Interviewer: The target is a LuxR family transcriptional regulator: MMRKLPNLTENFLGRAIAALETDAFAGLFFQWLMRCYEIDNTTMLAYFQNRPPELLFSHAQEKRVHEKLEDDYLTGAYLLDPFHALHIERAPEGLYRMRDIAPDQFTRNEYFSAYYRRTTLIDEVAYVAYPSEGVSVHVCLGRDASSGRVFSSRDMERAEQIAPIACALAARHWSNLRSTGDFRDSAVTEALQKRMEQEHGVALTGRQAEIALLILKGHSSASIAMRLEISPQTVKVFRKQLYRKCEISSQAELFSLMMPMLSSLEF

The starting binder is a nanobody: EVQLVESGGGQVETGGSLRLSCQASGSLDDINFVAWFRQRPGKEREFVATINIVDGYTTYGSSVKGRFTISRDNAKSTVYLQMNSLKPEDTAVYYCYALKDFELSWGQGTQVTVSS

Predicted complex (target, then binder):
């Protein structure tokens, strides 16, 4: 069952452990991960309950892959990222792959077009760890155009095998991160409702705001129906009402309307 | 699924030029990027060049930078690799590939042979 790890992985792991709680840790941790399986880049992020995410570490040979990270992603686009949804949902600690968790229409939505397509990312995984209450650390690892490959089945087996170690190291090293305030799953939808009424005079119901956010994240009507435990026909009715209230006719218009609000939300 | 067809390979003398074409089925508008890779005899695949379809940004492998140029023609759904100042070590099978959504599609490759 266990996949044999490449030679010298224990040596690299030892270096990472010795560097815990120092500035050298993240780089050595990434070097250990690269020894375990084929990886081209990393972004290590912390997500919080009521403040924007924090970039902990990043590395890529092709710098284009992370060009918009600080300007666009960290300021608001992260709210539409499937990996951030894992934080909101309090997903179990472990390894997740973008292609497995992305909403069914993710590649057709404006976040994908405005941000993700402009990267050279081919495949992406994340170790999700919880160093403290209300904080998750995501060790995101990518394959990009520099290799022209996805993670192989061997890579994924090795990635899963070391996941308990990777998550434990991340949680230990970043255990001093703190989130202020209480976590509230509905905070984004409530803020969106408030901003829509304040700025446009549009009174969205809680369900309409919830559906708007799911559309922006890339969920189809069928996917929304499953997640909200309502019929697909009911979702279509809510979508129609939402678009009529907002005086729009497309997802692109919904994105243009709501993305500035998402980028400036205060929790 | 995108289908890709390479063409333009062949034999050329050292110092010569060739232009490879990679034609995609359907529009390039749905594609994230297109890249060229090559596999020299007895070697692993090597990155050659990439072009991001959204904004046209290009990147080159160190062994070809300054000699090769990647470009596109959206109207023809085609990406080109202009190869100048060719050397014997450029002899390889050249593959294009494209990323659409989460799926990679590769062409079948075209042979380039550079003779001394």
């Amino acid at each position: 069952m266990m996949r044999k790890l490449p030679n010298l992985t224990e040596n690299f792991l030892g270096r990472a452990i010795a560097a815990l709680e120092t500035d050298a840790f993240a780089g050595l941790f990434f070097q250990w991960l690269m020894r375990c399986y084929e990886i081209d880049n990393t972004t290590m992020l912390a997500y919080f309950q009521n403040r924007p995410p924090e970039l902990l570490f990043s590395h890529a040979q092709e710098k284009r892959v992370h060009e918009k990270l600080e300007d666009d992603y960290l300021t608001g686009a992260y709210l539409l990222d499937p990996f951030h949804a894992l934080h909101i949902e309090r997903a179990p600690e472990g390894l997740y792959r973008m292609r497995d968790i992305a909403p069914d229409q993710f590649t057709r939505n404006e976040y994908f077009s405005a941000y993700y397509r402009r990267t050279t990312l081919i495949d992406e995984v994340a170790y999700v760890a919880y160093p403290s209450e209300g904080v998750s650390v995501h060790v995101c690892l990518g394959r990009d155009a520099s290799s022209g490959r996805v993670f192989s089945s061997r890579d994924m087996e090795r990635a899963e095998q070391i996941a308990p170690i990777a998550c434990a190291l991340a949680a230990r090293h970043w255990s001093n991160l703190r989130s202020t305030g209480d976590f509230r799953d509905s905070a984004v939808t409530e803020a969106l409702q408030k901003r829509m009424e304040q700025e446009h005079g549009v009174a969205l119901t809680g369900r309409q705001a919830e559906i708007a956010l799911l559309i922006l994240k890339g969920h189809s009507s069928a996917s929304i129906a499953m997640r909200l435990e309502i019929s697909p026909q009911t979702v279509k009715v809510f979508r129609k009402q939402l678009y009529r209230k907002c005086e729009i006719s497309s997802q692109a218009e919904l994105f243009s309307l709501m993305m500035p609000m998402l980028s400036s939300l205060e929790f | 699924e995108v289908q890709l067809v390479e063409s333009g390979g062949g034999q050329v003398e050292t110092g010569g030029s060739l232009r490879l074409s990679c034609q995609a089925s359907g529009s390039l508008d749905d594609i994230n990027f297109v890249a060229w890779f090559r596999q020299r005899p007895g070697k692993e695949r090597e990155f050659v060049a990439t072009i991001n379809i959204v904004d046209g940004y290009t990147t080159y492998g160190s062994s070809v930078k300054g000699r090769f140029t990647i470009s596109r023609d959206n109207a023809k759904s085609t990406v080109y690799l202009q190869m100048n100042s060719l050397k014997p070590e450029d002899t390889a099978v050249y593959y294009c590939y494209a990323l659409k959504d989460f799926e990679l599609s590769w062409g079948q490759g075209t042979q380039v042979t550079v003779s001394s």

How does it sit?

Designer: Every structure and outcome here comes from a structural model, so treat them as plausible but untested predictions. Numbering is sequential along each chain, with no antibody scheme. CDR1 hydrogen-bonds to target R117, while CDR2 meets target E62, R64, R117 and R118. In CDR3, binder F102 lies against target M98, R99, A102, F106 and T107. Framework residues rest on the target's A145 to G148 loop.

Interviewer: Where does Y97→H land relative to the starting design?

Designer: Below it, in the prediction. Binder Y97, in CDR3, rests on target G148, and with histidine the model finds no reliable placement. The larger ring may be needed to cover that loop. We keep tyrosine.

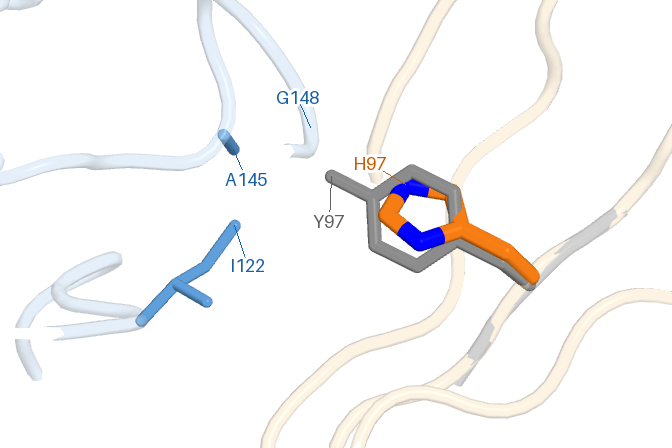
Y97→H near target I122, A145 and G148, with the old side chain gray, the new one orange and target residues blue. Here and below, any dashes link polar atoms that lie close in one sampled model; the description keeps to bonds found in a majority of the models.

Interviewer: Does F33→H raise predicted binding?

Designer: It does. In CDR1, binder F33 touches target T120, I122 and A145. Histidine retains only T120 of these but adds a hydrogen bond to the backbone of target T119, and binder F47 picks up target S146. A polar ring may suit this exposed backbone better. This design becomes the parent, the base for the next mutation.

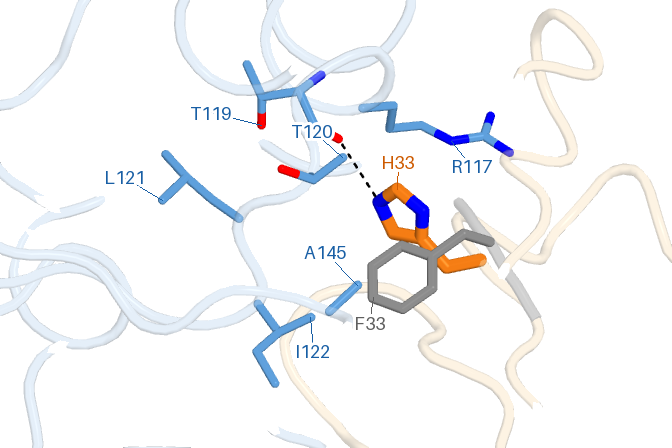
F33→H beside target T119, T120, I122 and A145.

Interviewer: Is F102→Q a stronger binder, a weaker one, or no change?

Designer: A far weaker one, as modelled. Binder F102 nestles into the helical patch around target M98 and F106, with a backbone hydrogen bond to target R99. The glutamine design has no dependable pose. A flexible amide probably cannot replace the ring's broad nonpolar surface, so phenylalanine stays.

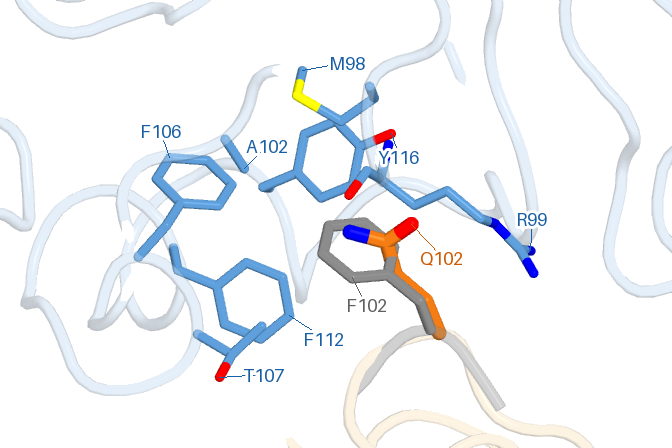
F102→Q laid onto the parent's pose, among target M98, R99, A102, F106 and T107.

Interviewer: In the model, does D29→H tighten or loosen the complex?

Designer: It tightens it, and H29 joins the parent. Either residue at this CDR1 position hydrogen-bonds to target R117 through the binder's backbone, so the contacts don't explain the gain.

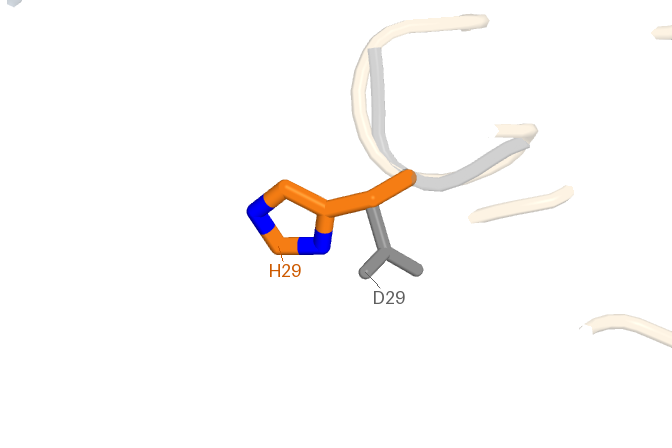
D29→H, with no target residue close enough to be drawn.

Interviewer: In which direction does D30→H push predicted binding?

Designer: Sharply downward. Aspartate and histidine both only graze target R117 from CDR1. Elsewhere, binder D101 gains a hydrogen bond to target T107, and binder W106 loses touch with target G148. The negative charge might help near the arginine, or support the loop's shape, but the contacts leave that open. D30 remains.

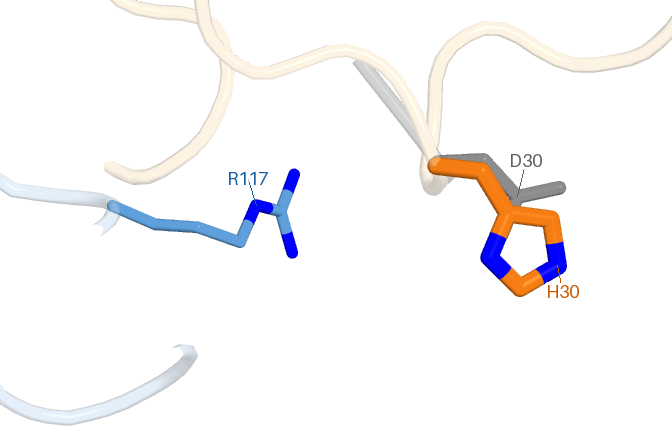
D30→H near target R117.

Interviewer: Would Y57→K + Y97→L be a step backward?

Designer: Yes, predicted binding worsens greatly. In the parent, Y57 of CDR2 leans on target R64, and binder Y97 on target I122 and G148. Neither replacement can be placed with confidence. Lysine would bring positive charge toward an arginine, and leucine removes a flat ring, but we can't divide the blame. Both tyrosines stay.

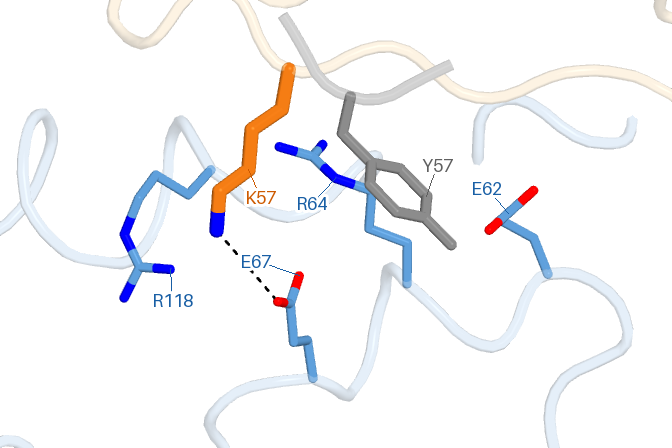
Y57→K near target E62, R64, E67 and R118.

Interviewer: Where does G56→D land relative to the parent?

Designer: Above it, by the model's estimate, so D56 carries forward. Neither residue at this CDR2 position makes a lasting target contact. Extra negative charge might complement target R64 and R118, but no direct interaction accounts for the result.

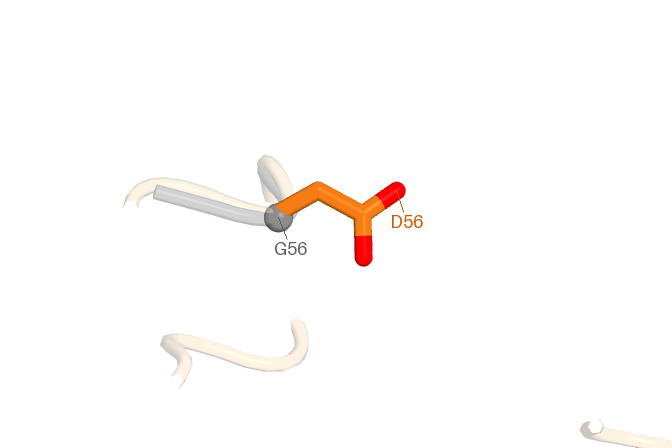
G56→D, with no target residue near enough to be shown.

Interviewer: Does N52→Y raise expected binding?

Designer: It doesn't; it lowers it greatly. Binder N52, in CDR2, hydrogen-bonds to the backbone of target R117 and R118. With tyrosine, the model settles on no trustworthy pose. The ring may simply be too bulky there, and the parent is unchanged.

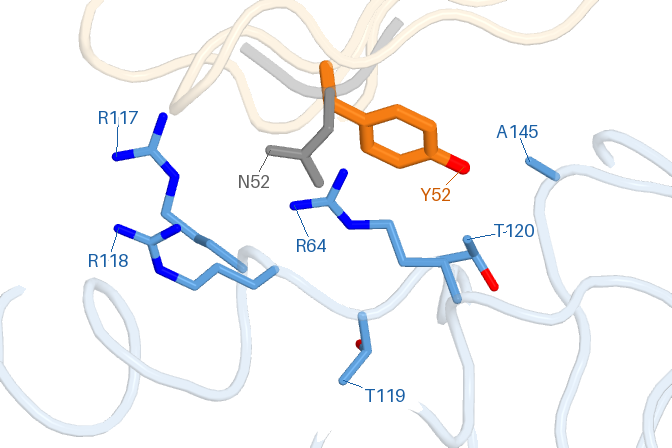
N52→Y among target R64, R117, R118, T119 and T120.

Interviewer: How would you sort T59→H: stronger, weaker or unchanged?

Designer: Much weaker, the model predicts. Binder T59, in CDR2, both touches and hydrogen-bonds to target E62. Histidine keeps the touch and loses the bond. Binder Y57 now bonds to that glutamate and binder N52 to the backbone of target T119, while binder F37 leaves target S146. Threonine's small hydroxyl-bearing side chain seems the better fit, so we keep it.

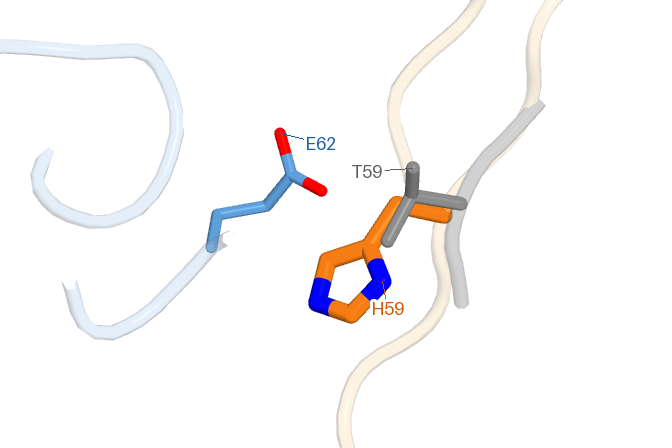
T59→H beside target E62.

Interviewer: Does N52→I + D101→V tighten or loosen the modelled complex?

Designer: It tightens it. Binder I52 trades the backbone hydrogen bonds for packing against target R64, R118, T119 and T120. In CDR3, V101 keeps aspartate's contact with target T107 and adds target F112. Binder N32 also gains target F112, binder Y97 gains target A145, and binder F102 exchanges target T107 for Y116.

Compact nonpolar side chains plausibly fit against these threonines, arginine stems and the phenylalanine ring. Neither mutation can take the credit alone, and both enter the parent.

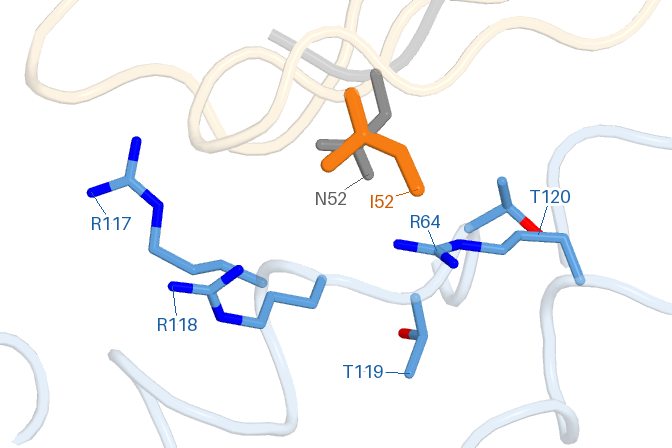
N52→I among target R64, R117, R118, T119 and T120.

Interviewer: Which way does D55→E + F102→L move binding?

Designer: Far downward, in the prediction. In CDR2, E55 preserves aspartate's salt bridges to target R64 and R118 and adds packing on the latter. Binder L102 holds target M98 and F106 but loses R99, A102 and Y116, and binder Y97 slips off target A145. I suspect the missing ring, given the glutamine result, though the pairing prevents certainty. Neither is kept.

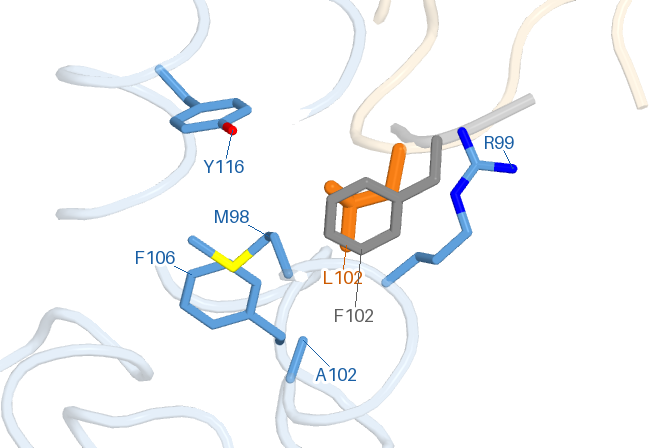
F102→L among target M98, R99, A102, F106 and Y116.

Interviewer: Would L104→D set the binder back?

Designer: Yes, modelled binding worsens. Binder L104, in CDR3, fits against target I122, R149 and V150, whereas aspartate just brushes V150. The pose shifts: binder N32 loses target F112 and R117, and binder H33 moves from target T120 to I122 and G148. Despite the nearby arginine, this spot appears to need nonpolar bulk. Leucine stays.

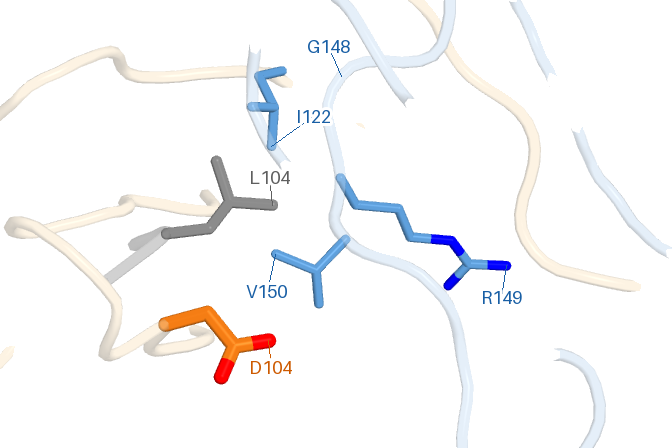
L104→D near target I122, G148, R149 and V150.

Interviewer: How does I31→Y + L99→W compare with the parent?

Designer: It is predicted to fall far below. In CDR1, I31's backbone hydrogen bond to target R117 gives way to a glancing contact. In CDR3, W99 touches target I122 just as leucine does. Binder V101 gains target F106, but it and binder N32 lose target F112, and binder F102 loses target Y116. Either larger ring could be disturbing the loops, and both are dropped.

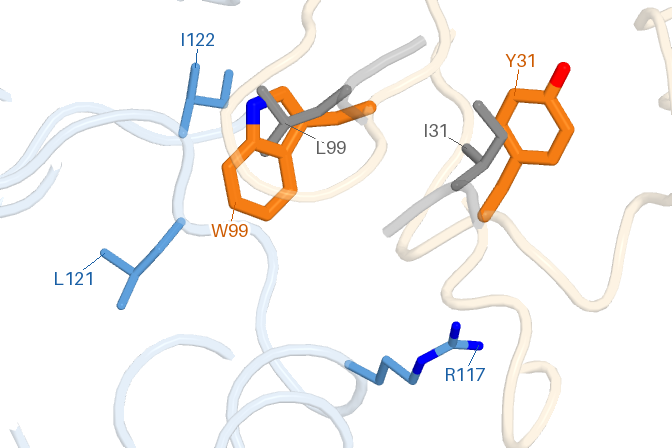
I31→Y + L99→W near target R117, L121 and I122.

Interviewer: Does H33→I + T59→E raise predicted binding?

Designer: No, it lowers it. Binder I33 keeps target T120 and adds A145, while binder E59 loses steady contact with target E62, perhaps through repulsion between like charges. The binder gains contacts around target A145 and S146, but its Y97 and L104 lose target I122, and L104 also loses target R149. The two mutations' effects can't be separated, and the parent stands.

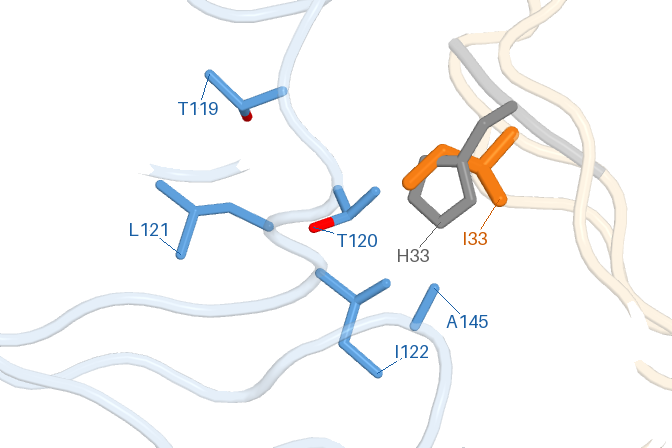
H33→I near target T119, T120, I122 and A145.

Interviewer: Which design comes out best overall?

Designer: The one with D29→H + F33→H + N52→I + G56→D + D101→V. Its predicted binding is far better than the starting design's, with a confidently modelled interface.

Its sequence is: EVQLVESGGGQVETGGSLRLSCQASGSLHDINHVAWFRQRPGKEREFVATIIIVDDYTTYGSSVKGRFTISRDNAKSTVYLQMNSLKPEDTAVYYCYALKVFELSWGQGTQVTVSS

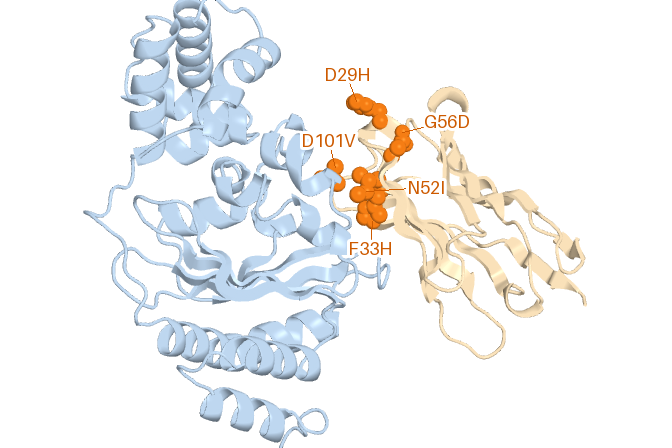
The whole final complex, with the target pale blue, the binder pale orange and side chains that differ from the start as orange spheres.

Interviewer: What does this target want from a binder?

Designer: The predictions favor phenylalanine at binder 102 against the target's M98 and F106 patch, tyrosine at binder 97 over target G148, and leucine at binder 104 against target I122 and V150. They favor compact nonpolar residues at binder 52 and 101, judged as a pair, and histidine over phenylalanine at binder 33.

On the polar side, the best design keeps CDR1 backbone bonds to target R117, an acid at binder 55 between target R64 and R118, and threonine at binder 59 by target E62. The model also prefers binder H29, D30 and D56, for unclear reasons.

It argues against shrinking the rings at binder 97 and 102, putting an acid at 104, or placing tyrosine at 52 or histidine at 59. Large rings at binder 31 and 99, lysine at 57 and glutamate at 59 are suspect too, though each appears only alongside another mutation.